Nanobody against LicT: mutations and their modelled contacts, design by design

The target is the transcription antiterminator LicT, from Bacillota.

Target sequence, possibly one domain of the protein: MWEIKRFYREEFHVGLQALAFIQKETGVELDEDEAGFIALHLVNARVDKQQIDQTVVMTNIVQDILGIVKYHYGVVLDESSLNYTRFVTHLQYVAQRIINGELVESQDDFLYEHVKRKYNRAFKCMEKINHYLEAQHQVMLSRDECVYLTIHIFRVMERDTKEPDQF

Starting nanobody, numbered straight along the chain: QVQLQESGGGLVQAGGSLRLSCAASGSTSALEIYGWYRQAPGKEREFVAGIFDGDNTGYADSVKGRFTISRDNDTVYLQMNSLKPEDTAVYYCAALDLDDDPGPPRYRYWGQGTQVTVSS

Here is the predicted structure of the unmutated complex.
């Protein structure tokens, strides 16, 4: 829901206005998530449906993965850090490959087994993400993509929180 | 832009040794994972050895105990001992850039390959 608010601010604002109208007419309180749902429908109605569907799916995948990472580690991500920005960028490209059916075929079982041992906490988080993708989007990450995601989760959640920031 | 250049291939008698080198040049600061692959005539390219984080190594079963991968800055080595005729192949170096801008998570850079021929 945060990603709709950030990327589709005009549509989100219209959603808030619609909630205010509904509450006035019915007396039922609706929350910000309902505004986001309305904004999503407005985006789908206003832009080329194929492009809208891809943007919505990408946004949901990125938001859901960020939620899984936050829940798994139990901490708030530093959204001002360069490594957070890089991580979100990588998630957007993973989501794009999922939408386009362009997942990379695996060529290297060595890295998968080593990453599983060395970055086990991040690997467990990646397994939750892969389960989410299978359940919600009927796709599974290749082993190479699992390795890549695991390493980037480790960098943003474990490596950077243990080292001084660099400018 | 990263470039990988292999060297050290050649002809060797069975039971002999060779040391391959892979020199990485260009924007190499984000290269963290290196691998050696080989392709024999008429076969698929296969994994030989990999190294990441400078000291985490892995080997194909067919070369375990005979080959050793190591890294010194932007140069990766493959020490090949007790060579067998079935080790004859073109050997390729590969590297993965983990801090690179958007792209698929795979080995992004390949060398041109170096021929290793093991005679009986």
């Amino acid at each position: 829901m945060w990603e709709i608010k950030r990327f589709y601010r005009e549509e989100f604002h219209v959603g808030l206005q619609a909630l205010a109208f509904i509450q006035k007419e019915t007396g039922v309180e609706l929350d910000e998530d309902e505004a986001g749902f309305i904004a999503l429908h407005l985006v789908n109605a206003r832009v080329d449906k194929q492009q809208i569907d891809q943007t919505v799916v990408m946004t949901n995948i990125v938001q859901d993965i960020l939620g899984i990472v936050k829940y798994h580690y139990g901490v708030v991500l530093d959204e001002s850090s360069l490594n957070y920005t890089r991580f979100v960028t990588h998630l957007q490209y993973v989501a794009q490959r999922i939408i386009n059916g362009e997942l990379v075929e695996s060529q290297d079982d060595f890295l998968y087994e080593h990453v599983k041992r060395k970055y086990n906490r991040a690997f467990k988080c990646m397994e939750k993400i892969n389960h989410y993708l299978e359940a919600q989007h009927q796709v599974m990450l290749s082993r190479d993509e699992c390795v890549y995601l695991t390493i980037h989760i480790f960098r943003v959640m474990e490596r950077d929180t243990k080292e001084p920031d660099q400018f | 832009q990263v470039q990988l250049q292999e060297s050290g291939g050649g002809l060797v008698q069975a039971g002999g040794s060779l040391r391959l080198s892979c020199a990485a040049s260009g924007s190499t600061s984000a290269l963290e994972i290196y691998g050696w692959y080989r392709q024999a005539p008429g076969k698929e390219r296969e994994f030989v050895a990999g190294i990441f984080d400078g000291d985490n190594t892995g080997y194909a079963d067919s070369v375990k105990g005979r080959f050793t991968i190591s890294r010194d800055n932007d140069t990766v080595y493959l020490q090949m001992n007790s060579l067998k005729p079935e080790d004859t192949a073109v050997y390729y170096c590969a590297a993965l850039d983990l801090d690179d801008d958007p792209g698929p998570p795979r080995y992004r850079y390949w060398g041109q390959g170096t021929q290793v021929t093991v005679s009986s």

Every structure here is a computed model, and whether a mutation helped, hurt or made no difference to binding was also judged by computation, not measured.

1. The first design carried Glu32Asp, in CDR1 of the nanobody. The calculation rated it about level with the starting nanobody, which therefore remained the working design, with Glu32. Glu32 formed a salt bridge with the target's Arg155, and Asp32 formed the same one. Both side chains carry a single negative charge, which probably explains why so little changed.

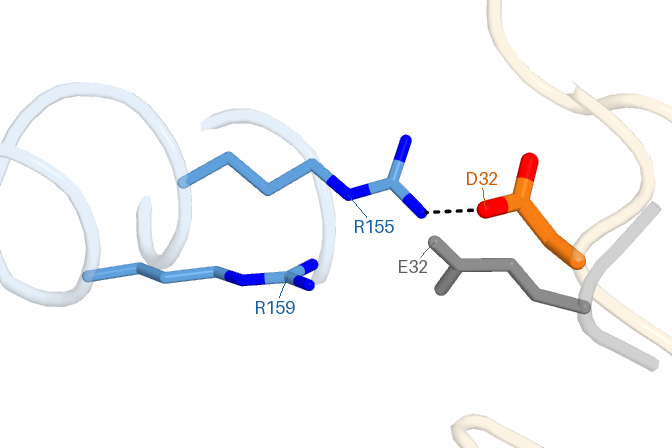
Close-up of Glu32Asp, with the old side chain in gray, the new one in orange and the target's Arg155 and Arg159 in blue. In every panel, a dashed line is a polar contact in that particular model; only those that persist from model to model count as bonds in the text.

2. Tyr107Thr, in CDR3, was made alone. This design ranked worse, so Tyr107 stayed. The tyrosine had only light contact with the target's Asp108 and Leu111, while the model could not place Thr107 against the target with any confidence. Threonine is much smaller and has no aromatic ring, so the likely cost is lost surface at the edge of the interface.

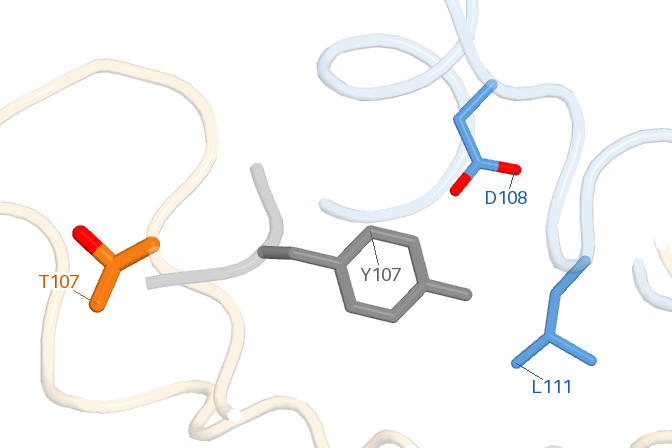
Close-up of Tyr107Thr beside the target's Asp108 and Leu111.

3. The next design combined Phe52Met in CDR2 with Asp99His/Arg106Lys in CDR3. The calculation saw no real difference, and the working design was kept unchanged. Phe52 had rested against the target's Phe110, His114 and Tyr119, whereas Met52 kept only His114. Asp99 lost its salt bridge with Arg155, leaving His99 in slight contact there, and Lys106 met Val104 more loosely than Arg106 had. On contacts alone a decline would have been expected, so they do not explain this result.

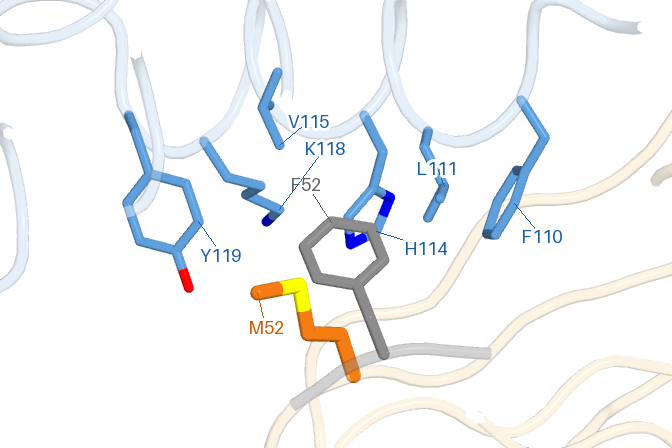
Close-up of Phe52Met and the target's Phe110, Leu111, His114, Val115, Lys118 and Tyr119.

4. Ile33Val in CDR1 was paired with Gly54Asp in CDR2. The modelled interface improved, and this became the working design. Ile33 had packed against the target's Leu111; Val33 reached both Leu111 and Phe110. Gly54 had no lasting contact, while Asp54 lightly touched His114. Elsewhere, the binder's Arg106 lost its contact with Val104. A small nonpolar side chain plausibly suits the Phe110/Leu111 surface, but the two mutations were never separated, so neither can claim the gain.

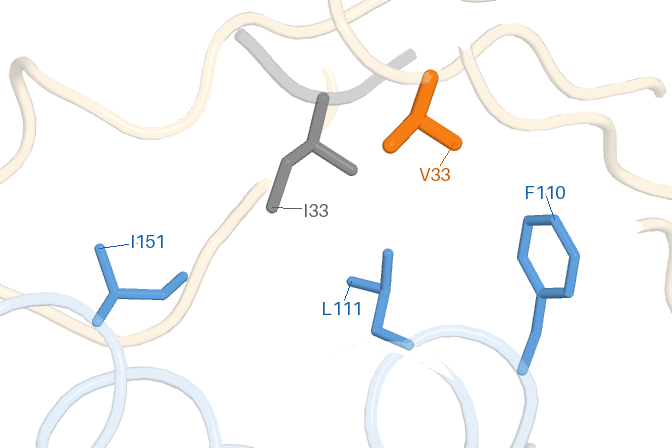
Close-up of Ile33Val near the target's Phe110, Leu111 and Ile151.

5. Thr57Pro in CDR2 was joined by Leu98Tyr/Pro102Thr in CDR3. This design came out about even with the working design, which was not replaced. Residue 57 brushed the target's Phe110 before and after. Leu98 had sat against Ile151; Tyr98 covered Ile151 and Arg155, and its backbone gained a hydrogen bond to Arg155. Thr102 stayed against Tyr93 and kept its backbone hydrogen bond to Arg97, but lost the one to Tyr148. The backbone of Asp101 picked up a hydrogen bond to His90. Gains and losses may simply have offset each other.

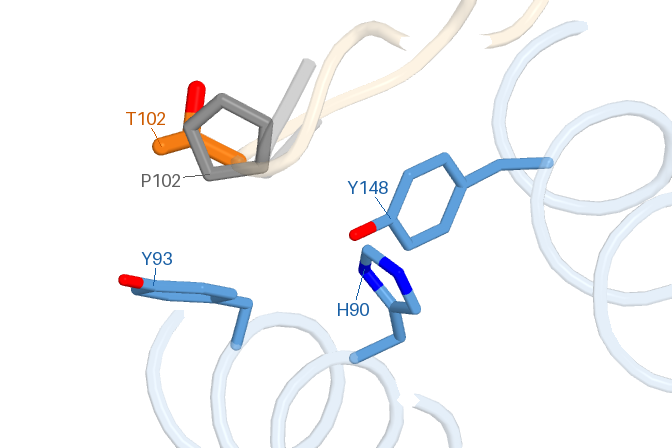
Close-up of Pro102Thr with the target's His90, Tyr93 and Tyr148.

6. Leu98Phe, in CDR3, was tested by itself. It is predicted to improve binding, and Phe98 entered the working design. Leu98 had packed against the target's Ile151. Phe98 did the same, and its backbone also formed a hydrogen bond to Arg155. The likeliest reason is that phenylalanine offers a larger, wholly nonpolar surface to Ile151. As the only mutation here, it can be linked directly to the gain.

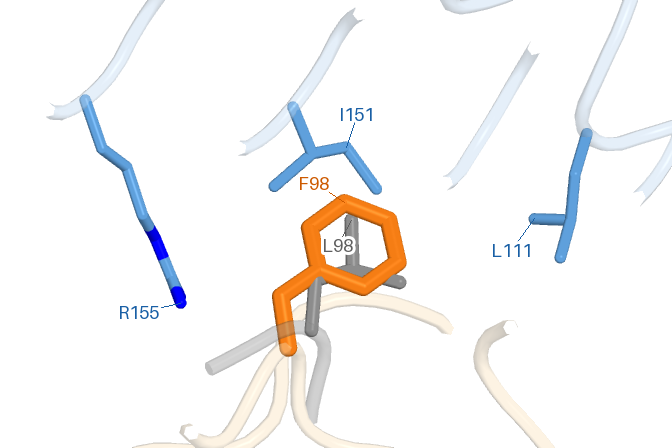
Close-up of Leu98Phe by the target's Leu111, Ile151 and Arg155.

7. Four mutations came together: Glu32Asp in CDR1, Ile51Met in CDR2 and Leu96Ile/Arg106Asp in CDR3. The design ranked better and was carried forward. In the working design Glu32 had lost its steady contact, but Asp32 formed a salt bridge with the target's Arg155. Met51 brushed Phe110 as Ile51 had, Ile96 touched Leu111 more lightly than Leu96, and Asp106 grazed Val104. The nanobody also shifted on the target. Phe98 added Val147, its backbone hydrogen bond moved from Arg155 to His152, and Asp99 regained a salt bridge with Arg155. Val33 lost Phe110, and Asp53 lost its salt bridge with Lys118. Two acids pairing with Arg155 may have helped, though no single mutation can be credited.

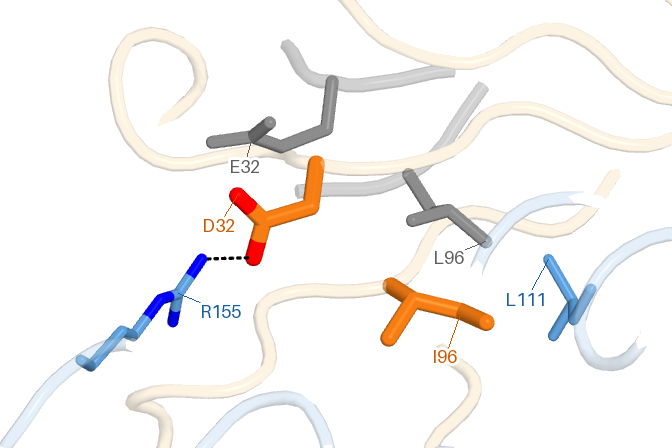
Close-up of Glu32Asp and Leu96Ile around the target's Leu111 and Arg155.

8. Leu31Ile, in CDR1, was a lone change. The calculation neither favored nor disfavored it, and Leu31 was retained. Neither side chain made steady contact with the target, which fits a neutral result: the two are similar in size and equally nonpolar. The one difference noted was away from the mutation, where the binder's Pro102 lost its contact with Tyr93.

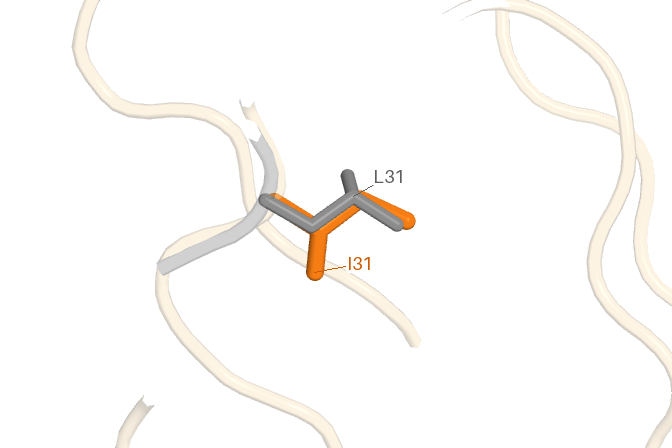
Close-up of Leu31Ile, where no target residue is close enough to be drawn.

9. This design brought together Val33Trp in CDR1, Met51Val in CDR2 and Phe98Glu in CDR3. It was disfavored by the calculation and dropped. Trp33 still lay on the target's Leu111, and Val51 still only brushed Phe110. Phe98, however, had covered Val147 and Ile151, while Glu98 turned up against Tyr119 and Phe154, with a hydrogen bond to Tyr119. Its backbone bonded to Arg155 instead of His152. The nanobody moved again: Asp53 regained its salt bridge with Lys118, but Asp32 lost Arg155 and Asp54 lost Lys118. A charged side chain is probably a poor match for the nonpolar Val147/Ile151 patch, although the three effects cannot be told apart.

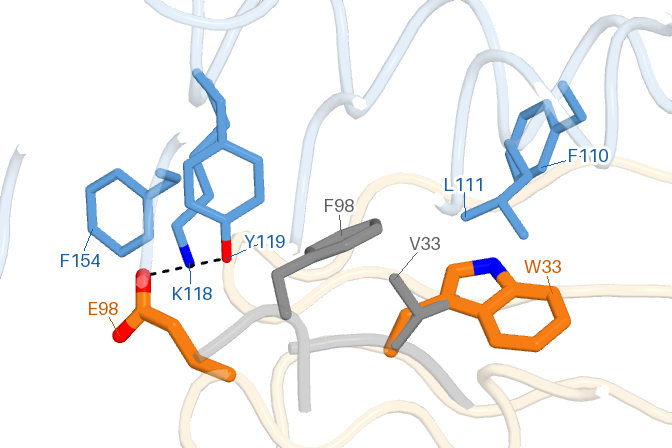
Close-up of Phe98Glu and Val33Trp, with the old binder laid onto the new pose, and the target's Phe110, Leu111, Lys118, Tyr119 and Phe154.

10. Thr28Ile in CDR1, Asn56Gly in CDR2 and Asp101Leu in CDR3 were combined. The modelled interface improved, and all three joined the working design. Residue 28 had no steady contact in either form. Asn56 had packed against the target's His114, while Gly56 just skimmed His114 and Phe110. Asp101 had lain against Tyr93; Leu101 covered Thr89, His90 and Tyr93. Asp54 also gained a hydrogen bond to His114. The broader nonpolar contact from Leu101 is a reasonable explanation, but it was not tested alone.

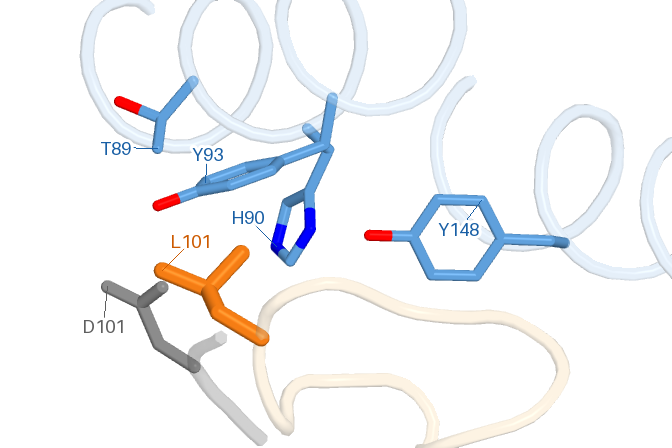
Close-up of Asp101Leu and the target's Thr89, His90, Tyr93 and Tyr148.

11. Four CDR3 mutations were made at once: Ile96Leu/Phe98Ile/Pro102Ser/Pro104Arg. The design ranked far worse and was set aside. Leu96 left the target's Leu111 for Tyr148. Ile98 gave up Val147, though it held Ile151 and its backbone hydrogen bond to His152. Ser102 barely met Tyr93 and lost the backbone hydrogen bond to Arg97. Pro104 had packed against Asp144, Glu145 and Tyr148, whereas Arg104 only grazed Arg97. Asp54 lost its hydrogen bond to His114 as well. Like charges at Arg104 and Arg97 may have contributed, but the large drop belongs to the group.

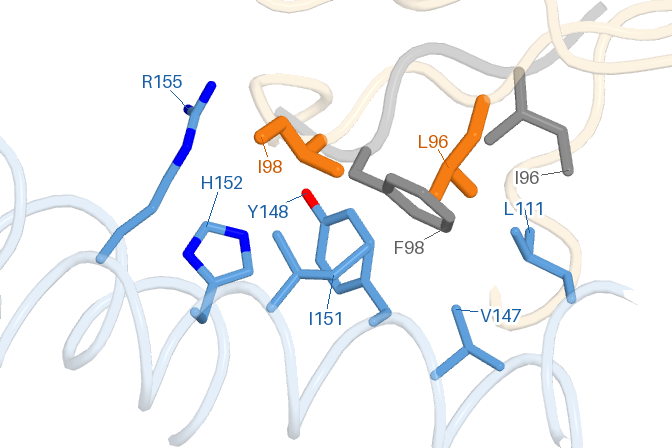
Close-up of Phe98Ile and Ile96Leu with the target's Leu111, Val147, Tyr148, Ile151, His152 and Arg155.

12. Val33Tyr in CDR1 was combined with Ile96Val in CDR3. The pair is predicted to impair binding, so Val33 and Ile96 remained. Tyr33 actually gained contact, touching the target's Phe110 as well as Leu111, and the binder's Tyr37 newly packed against Gln107 and Asp108. Against that, Val96 lost the contact Ile96 had made with Leu111, and Asp54 lost its hydrogen bond to His114. Valine is shorter than isoleucine and may not reach Leu111, but the two mutations were not tested apart.

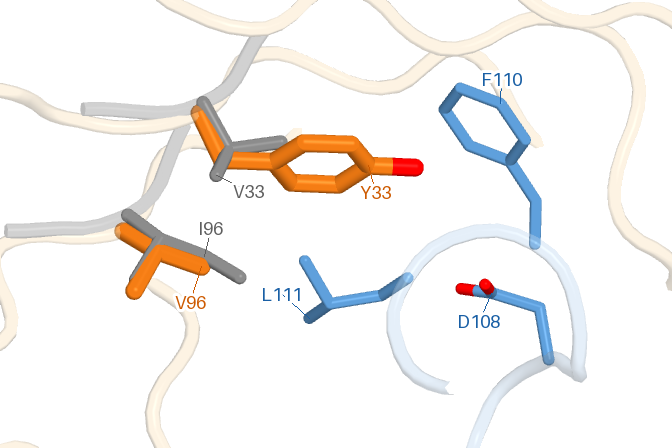
Close-up of Val33Tyr and Ile96Val near the target's Asp108, Phe110 and Leu111.

13. Gly58Tyr in CDR2 was made with Pro102Ser/Pro104Arg in CDR3. The design ranked worse, and the working design stood. Gly58 had only skimmed the target's Phe110; Tyr58 packed against Phe110 and His114 and hydrogen-bonded to His114 and Arg117. In CDR3, Ser102 again lost most of its hold on Tyr93 and Arg97, Arg104 gave up Asp144 and Glu145, and Leu101 lost its packing against Thr89, His90 and Tyr93. The losses in CDR3 plausibly outweighed the gains in CDR2.

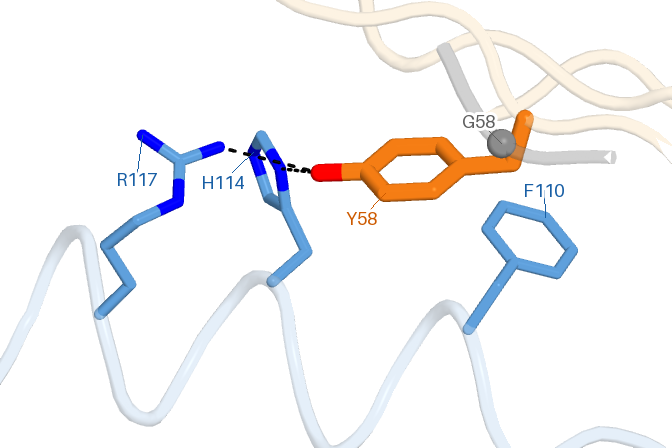
Close-up of Gly58Tyr by the target's Phe110, His114 and Arg117.

14. Phe98Trp, in CDR3, was tried alone. The modelled interface deteriorated sharply, and Phe98 was kept. Trp98 still covered the target's Val147 and Ile151 and even added Tyr148, but its backbone lost the hydrogen bond to His152, and Asp54 lost the one to His114. Tryptophan is bulkier than phenylalanine, so this site may lack room for it without disturbing its surroundings.

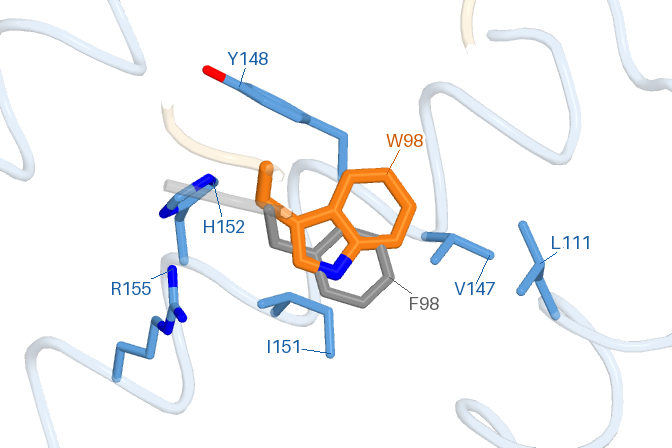
Close-up of Phe98Trp among the target's Leu111, Val147, Tyr148, Ile151, His152 and Arg155.

15. Phe52Leu in CDR2 was joined by Pro105Tyr in CDR3. The calculation placed this design below the working design, which was left as it was. Phe52 had packed against the target's Phe110, Leu111, His114 and Val115; Leu52 kept only Leu111 and His114. Tyr105 exchanged Val104 for Leu111, Asp144 and Val147, with a hydrogen bond to Asp144. Meanwhile Arg108 lost its salt bridge with Asp144, Tyr107 lost Tyr148, and Asp54 lost its hydrogen bond to His114. Leucine's smaller surface may be part of the cause, but Tyr105 could be as well.

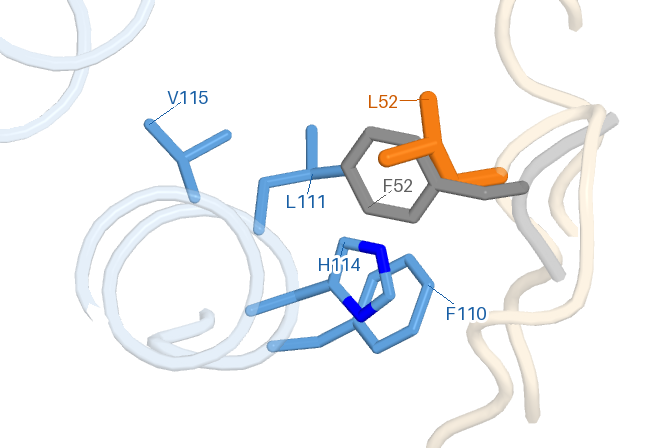
Close-up of Phe52Leu and the target's Phe110, Leu111, His114 and Val115.

The best design overall was the tenth, which combined Thr28Ile/Glu32Asp/Ile33Val/Ile51Met/Gly54Asp/Asn56Gly/Leu96Ile/Leu98Phe/Asp101Leu/Arg106Asp. It is predicted to be far better than the starting nanobody.

Best design: QVQLQESGGGLVQAGGSLRLSCAASGSISALDVYGWYRQAPGKEREFVAGMFDDDGTGYADSVKGRFTISRDNDTVYLQMNSLKPEDTAVYYCAAIDFDDLPGPPDYRYWGQGTQVTVSS

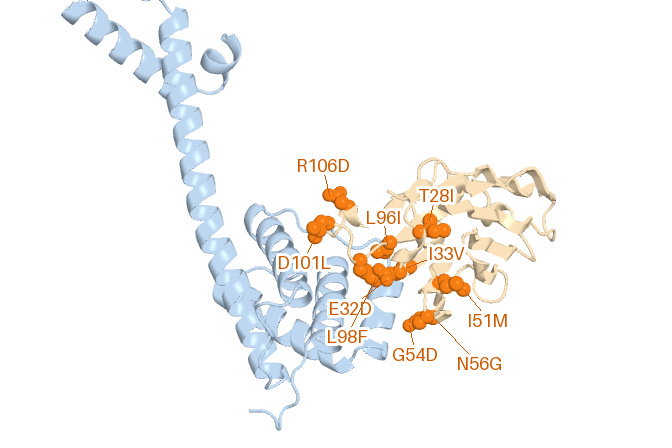
The whole final complex, with the target in pale blue, the binder in pale orange and the side chains that differ from the start as orange spheres.

What this target wants from a binder, as far as the predictions go, is a nonpolar core with acids around it. Position 98 has the clearest evidence. Phenylalanine against Val147 and Ile151 is favored: it beat leucine and tryptophan in single changes, while glutamate and isoleucine appeared only in losing groups. Near Leu111, the predictions favor valine at 33 and isoleucine at 96, though neither was tested alone. Phenylalanine at 52 suits the Phe110/His114 surface, but methionine was tolerated in an earlier group, so that preference is less firm.

Acids fit the basic residues: Asp32 and Asp99 pair with Arg155, and Asp54 with Lys118. Still, aspartate and glutamate were equivalent at 32 when compared directly, and histidine at 99 cost nothing visible in its group. Leucine at 101 seems to suit Thr89, His90 and Tyr93, again on evidence from a combined design.

The predictions also favor keeping Tyr107, whose replacement by threonine hurt on its own, and Pro102 and Pro104. Serine at 102 and arginine at 104 lost both times they appeared, but always together, so the blame is shared. The things to avoid are charge or excess bulk at 98, and new contacts that cost established ones: several designs gained contacts and still ranked worse.